# Minibinder variants against a Pseudomonas DUF3077 protein

The target was a DUF3077 domain-containing protein from Pseudomonas. Its binding site was a largely helical surface rich in nonpolar side chains.

Target sequence: MTKDEMKARLNDAIQATLESQRGGPFPARQISYSVAIGMAAAMQLCELVESEEYAQIIQRITASIEHDFAKAAEPRS

Starting 68-residue minibinder: SFSLDPALEEANREFAREFAEVQDEIERRVGADGSLSPRQKTLKVIQEMGELYARVVLRVIARRLAAA

Modelled complex:
Amino acid sequence: MTKDEMKARLNDAIQATLESQRGGPFPARQISYSVAIGMAAAMQLCELVESEEYAQIIQRITASIEHDFAKAAEPRS
Amino acid sequence: SFSLDPALEEANREFAREFAEVQDEIERRVGADGSLSPRQKTLKVIQEMGELYARVVLRVIARRLAAA
Repeated sequence: MTKDEMKARLNDAIQATLESQRGGPFPARQISYSVAIGMAAAMQLCELVESEEYAQIIQRITASIEHDFAKAAEPRS
Repeated sequence: SFSLDPALEEANREFAREFAEVQDEIERRVGADGSLSPRQKTLKVIQEMGELYARVVLRVIARRLAAA
């Protein structure tokens, strides 16, 4: 598998992972966010992206997590 | 949702095998941090687990790239 193919697969996997558990229970969403962050970190460690692009990907995933918290932010327990 | 292609499936198996007890340890340590809100605790656990997943998946990916 080429670096370009692996990078594309990982970007697609990150997006699919973030979307597949939307609306699901929090434990599954937590796992999905961890997997997405790990995929992004692995992209950097395998030199598929540079530090700047890695930081942007991580920031995008973190923003998805924060958005999830905002949508679920009606705890009145 | 973890199993989107063969390299990632192998990483997921290795992750499940290696890190189950480490997840409990991370959750306990982060949960005891009184300086973090519940939201901040959740985010930190997610980030630390992601770093551990990265160590597993990078070895699988690097092996796949080298085995061309």

In the starting model, the binder's second helix ran from target F69 and I65, past S34 and G38, to A42, L45 and M6. Its first helix met target L10, A13 and M39. All structures and outcomes were computed, not measured. Each candidate was made from the best design so far, called the reference, and compared with it. Mutations always refer to the binder.

## 1. I46→R and V57→L

Together, I46→R and V57→L were predicted to improve binding. On the second helix, I46 had rested against target Q30, Y33 and I65. Arginine gave up Y33, kept a backbone hydrogen bond to target S34, and added hydrogen bonds to S34 and the Q30 backbone. The longer leucine at 57 retained target A42 and reached M39. Neither mutation could be credited separately, and both entered the reference.

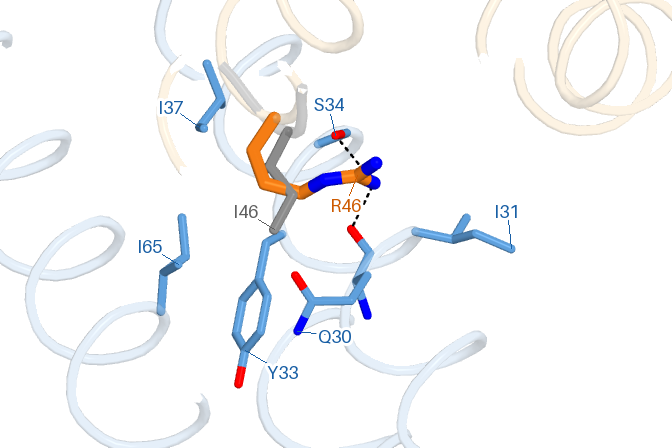
I46→R beside target Q30, Y33, S34 and I65, with the old side chain gray, the new one orange and target residues blue. Throughout, dashed lines are the polar contacts of just the one model drawn; a bond that most other predictions lack is treated as absent in the text.

## 2. R46→K

With R46→K, the modelled interaction became much weaker. Lysine contacted target Q30, Y33 and I65 and hydrogen-bonded to Q30, but made no bond to S34, as both isoleucine and arginine had. That loss may have mattered, and keeping the positive charge was evidently insufficient. The reference kept R46.

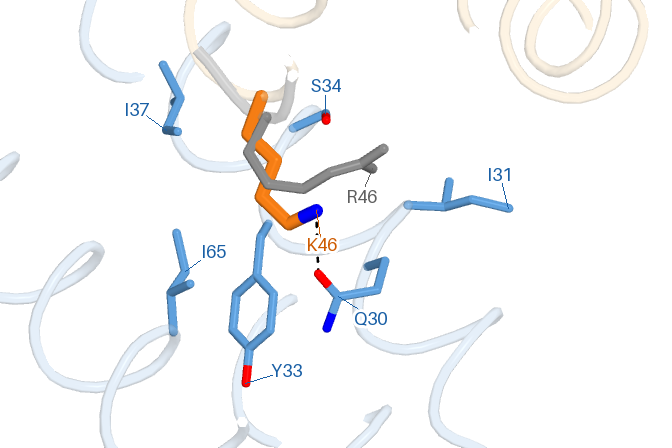
R46→K with target Q30, Y33, S34 and I65.

## 3. F15→N and I61→R

The candidate carrying F15→N and I61→R ranked far worse and was dropped. F15, on the first helix, had covered target V35, while I61, on the second, had nestled among target M6, L10 and C46. The mutant could not be placed reliably, leaving its contacts unknown. Polar or charged groups probably suited these nonpolar patches poorly, although either mutation could have been responsible.

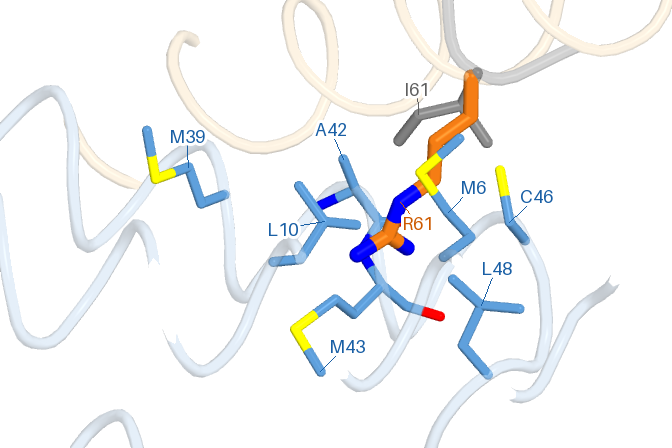
I61→R laid onto the reference pose, near target M6, L10 and C46.

## 4. G50→N

G50→N was predicted to destabilize the complex severely. G50 sat midway along the second helix, just grazing target S34, I37 and G38, and asparagine there yielded no dependable binding arrangement. Because glycine lacks a side chain, it lets helices approach closely, so its faint contacts may have concealed a tight fit. Glycine was retained.

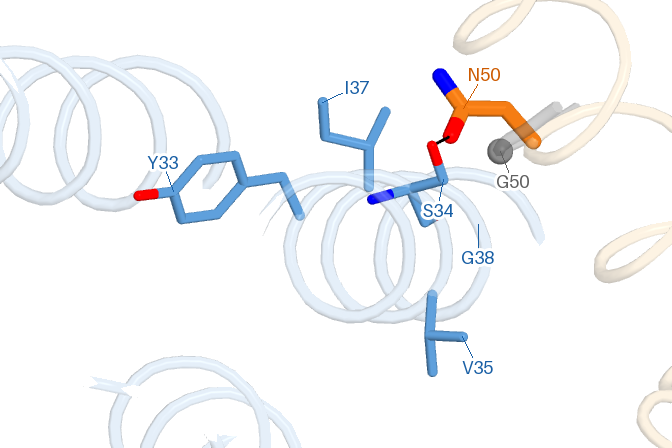
G50→N opposite target S34, I37 and G38.

## 5. T42→F and Y53→V

Combining T42→F with Y53→V left the candidate behind in the prediction. Early in the second helix, phenylalanine kept threonine's contact with target F69 and added F26, Q30 and I65. Farther along, Y53 had spanned target V35, G38 and M39, whereas valine reached only G38. Losing the broad tyrosine ring may have outweighed the added contacts, but the effects were not separated. Neither mutation was kept.

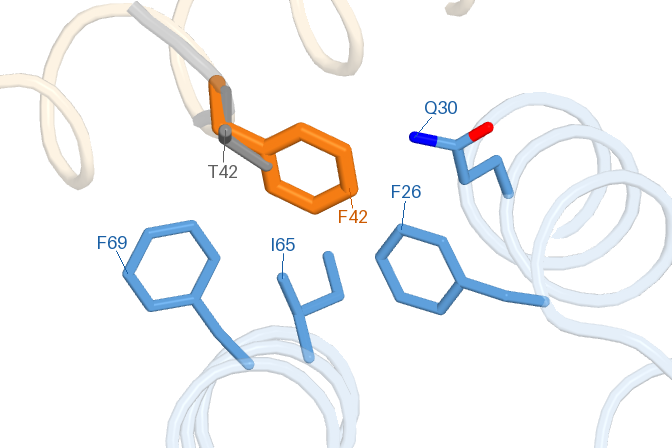
T42→F among target F26, Q30, I65 and F69.

## 6. A54→T

A54→T ranked far worse than the reference and was set aside. The alanine methyl group, on the second helix, had fitted against target G38, A41 and A42. With threonine, the binder's position became uncertain. A branched side chain probably crowded this closely fitting patch, which also offered few partners for a hydroxyl group.

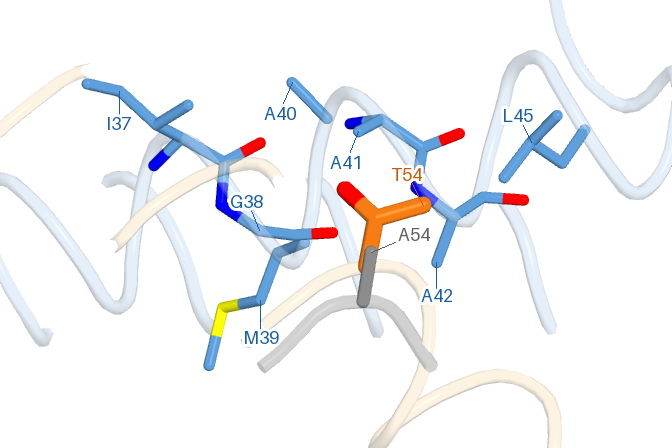
A54→T superimposed on the reference pose, facing target G38, A41 and A42.

## 7. G50→I and L65→H

The pair G50→I and L65→H was predicted to impair binding greatly. G50 had faced target S34, I37 and G38, and L65, near the binder's C terminus, had leaned on target K3 and M6. No trustworthy model of the new contacts emerged. Crowding at position 50 would agree with candidate 4, though the more polar histidine may have contributed. The reference stood.

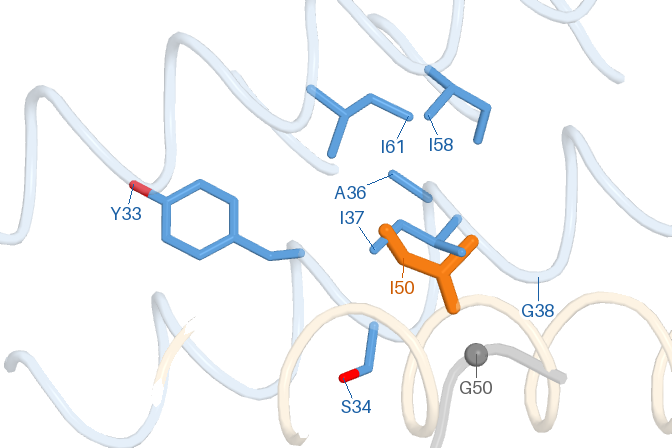
G50→I laid onto the reference pose, beside target Y33, S34, I37 and G38.

## 8. A67→M

A67→M left predicted binding essentially unchanged. At the end of the second helix, alanine and methionine alike only brushed target M1. The longer side chain apparently found little to bury at this edge of the interface, and it was not adopted.

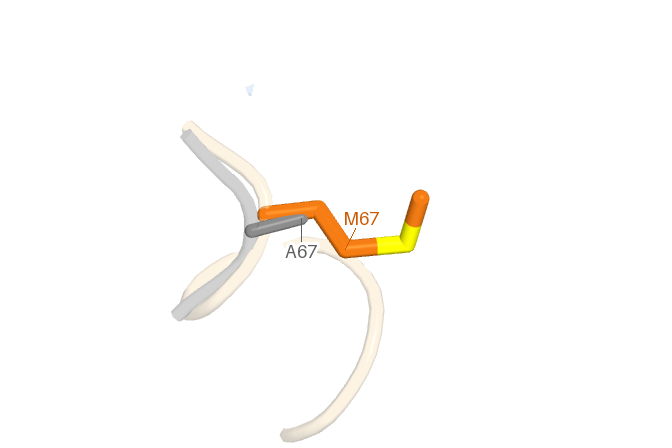
A67→M, with no target residue close enough to be drawn.

## 9. N12→L and G50→A

With N12→L and G50→A, the candidate came out far behind in the prediction and was discarded. N12, on the first helix, had made only glancing contact with target V35, as had G50 with target S34, I37 and G38. The mutant had no well-defined placement. Even a methyl group may have been too much at position 50, but an effect of leucine could not be excluded.

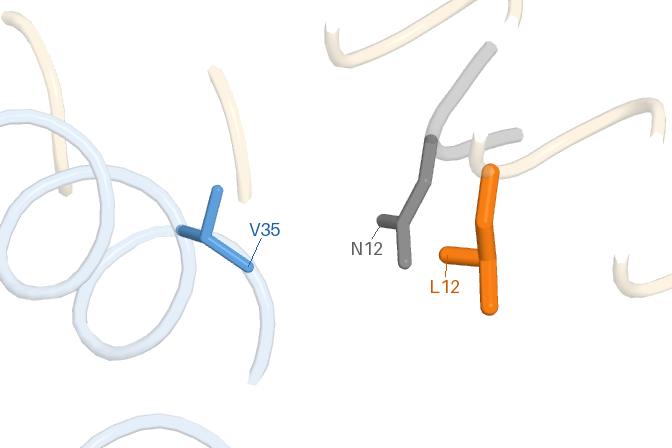
N12→L overlaid on the reference pose, near target V35.

## 10. D5→P

D5→P was predicted to stabilize the complex and was carried forward. Aspartate had lightly touched target M1 and R9, while proline made no persistent contact. Elsewhere, binder F2, L4 and F15 gained contacts with target M6, M1 and S34, respectively. Binder R46 lost its backbone hydrogen bond to target S34, and binder L57 lost its packing against M39 and A42.

Proline restricts the backbone and is often accommodated at the start of a helix, so it may have helped position the binder's N terminus. The mixed contact changes did not settle the cause.

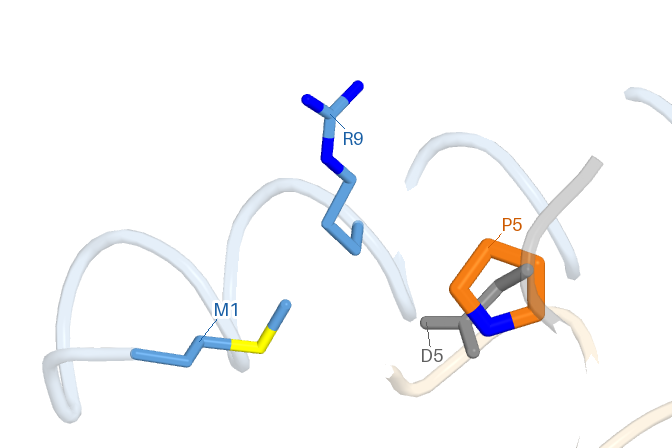
D5→P near target M1 and R9.

## 11. R46→I

The modelled interaction grew stronger with R46→I, which restored the starting residue and gave the new reference. Both side chains lay against target Q30, Y33 and I65. Isoleucine exchanged arginine's hydrogen bonds for packing against target S34 and a backbone hydrogen bond to it. Binder R39 also gained packing and a hydrogen bond with target F69, while binder L43 lost target T62 and E66.

A compact nonpolar residue may have been less costly to bury here than a charged one. This suggested that candidate 1 had benefited from V57→L, although D5→P had since changed the background.

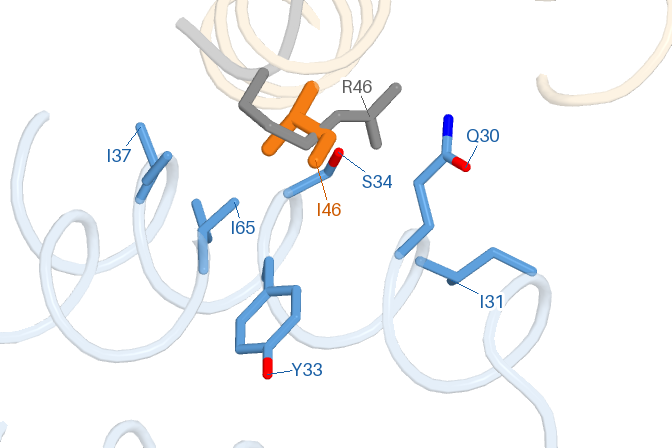
R46→I with target Q30, Y33, S34 and I65.

## 12. F15→I

F15→I was predicted to impair binding sharply. Phenylalanine had reached from the first helix to target V35, but isoleucine held no lasting contact. The binder shifted, gaining some second-helix contacts while its F2 lost target M1 and M6 and its L4 lost M1. Hydrophobicity alone thus seemed inadequate without the ring's reach, consistent with candidate 3. F15 stayed.

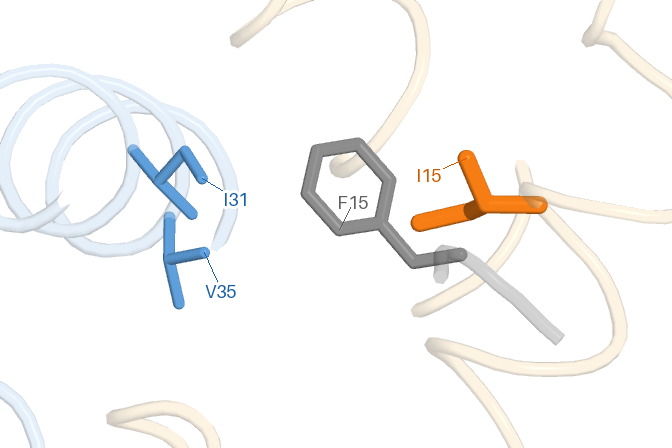
F15→I beside target I31 and V35.

## 13. L58→Y

After L58→Y, the design ranked far worse, so leucine was retained. On the second helix, L58 had sat against target A42 and L45, whereas tyrosine met L45 and C46. Binder A54 and I61 gained contacts, but I46 lost its packing against target S34. The larger, rigid ring may have fitted poorly near target A42 and disturbed the seating of the helix.

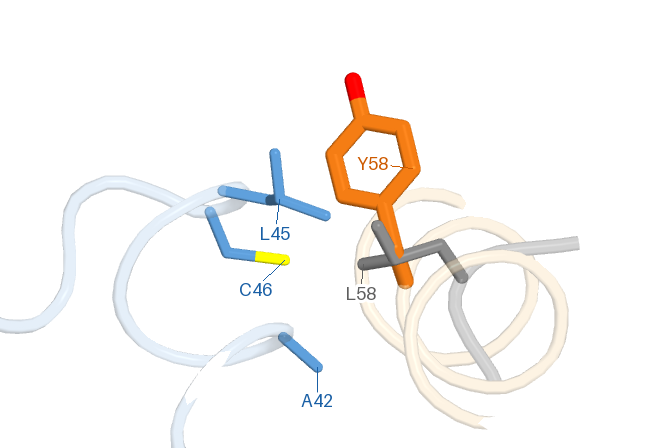
L58→Y against target A42, L45 and C46.

## 14. G50→T and A54→V

Introducing G50→T and A54→V made the modelled interaction much weaker. Where glycine had hardly touched the target, threonine contacted I37 and hydrogen-bonded to the S34 backbone. Valine, like alanine, met target G38. Toward the ends of the interface, binder F2 lost target M1, binder L4 lost R9, and binder R39 lost its hydrogen bond to F69.

Added bulk in the middle plausibly disturbed both ends, in keeping with the earlier substitutions at 50 and 54. The share of each mutation was unresolved, and neither was kept.

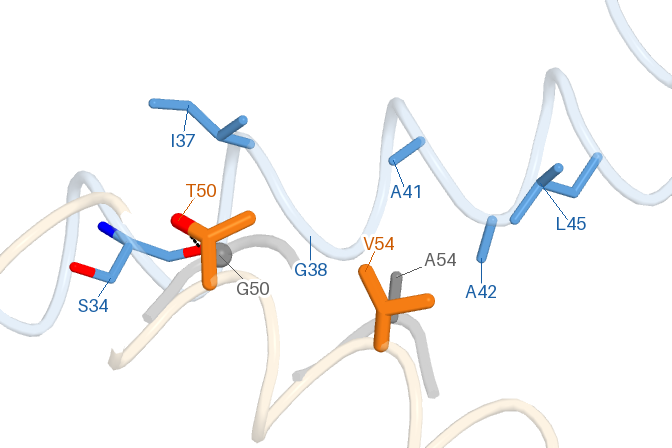
G50→T and A54→V along target S34, I37, G38, A41 and A42.

## 15. F19→L and L65→M

F19→L with L65→M came out ahead in the prediction, and both joined the reference. On the first helix, leucine preserved phenylalanine's contact with target I31. M65 skimmed target M6, where L65 by then had no consistent contact. Binder Q23 gained a hydrogen bond to target Q30, and binder M49 settled against Q30 and I31, although the bond from binder R39 to target F69 disappeared. The smaller residue at 19 may have let its neighbors approach, but it was not tested alone.

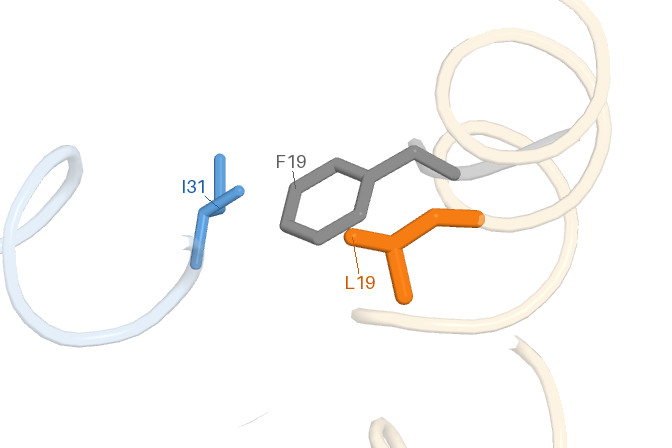
F19→L next to target I31.

## 16. Q23→D and Y53→H

Q23→D and Y53→H were jointly predicted to destabilize the complex and were not adopted. On the first helix, the shorter aspartate lost glutamine's hydrogen bond to target Q30. Histidine kept tyrosine's contacts with target V35 and G38 but not M39, which binder L8 picked up. Either loss could have mattered, and the reduced coverage at 53 echoed candidate 5.

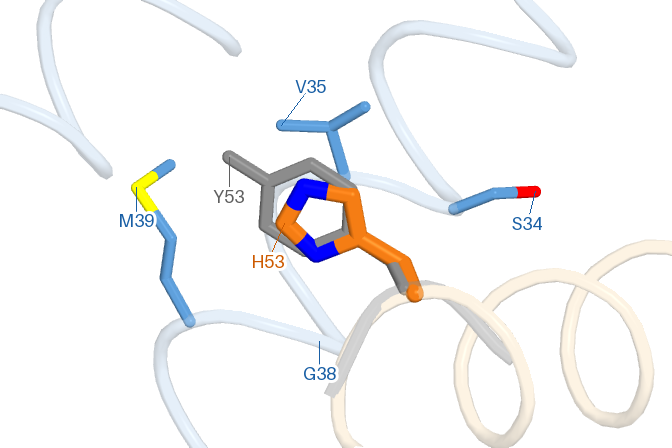
Y53→H with target V35, G38 and M39.

## Overall result and interface preferences

Candidate 15 was the best design and ranked far better than the start. It carried D5→P, F19→L, V57→L and L65→M, and its interface was predicted with confidence.

Final sequence: SFSLPPALEEANREFARELAEVQDEIERRVGADGSLSPRQKTLKVIQEMGELYARVLLRVIARRMAAA

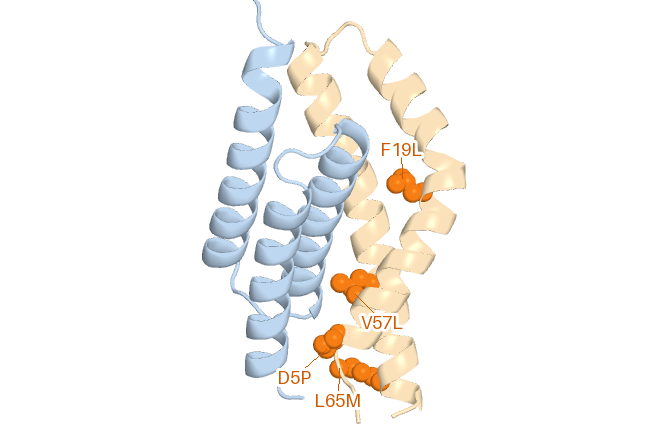
The final complex, with the target pale blue, the binder pale orange and side chains that differ from the start as orange spheres.

The predictions favored a binder helix with very small residues, G50 and A54, opposite the surface around target G38. Larger, mostly nonpolar side chains carried the surrounding interface: binder I46 on target Y33, S34 and I65; M49 on target Q30, I31 and S34; Y53 across target V35, G38 and M39; and L57 and L58 around target A42. Binder T42 and L43 covered target F69 and I65.

On the first helix, the favored design combined an aromatic F15 against target V35, leucine at 19 against target I31, and a Q23 long enough to hydrogen-bond to target Q30. Proline was preferred at 5, near where binder F2 and L4 met the target's N-terminal region.

The predictions argued against enlarging binder positions 50 or 54, and against lysine at 46, isoleucine at 15 or tyrosine at 58. Paired mutations gave less direct grounds to avoid smaller residues at 53, aspartate at 23 and arginine at 61. Added contacts or hydrogen bonds alone did not ensure stronger predicted binding.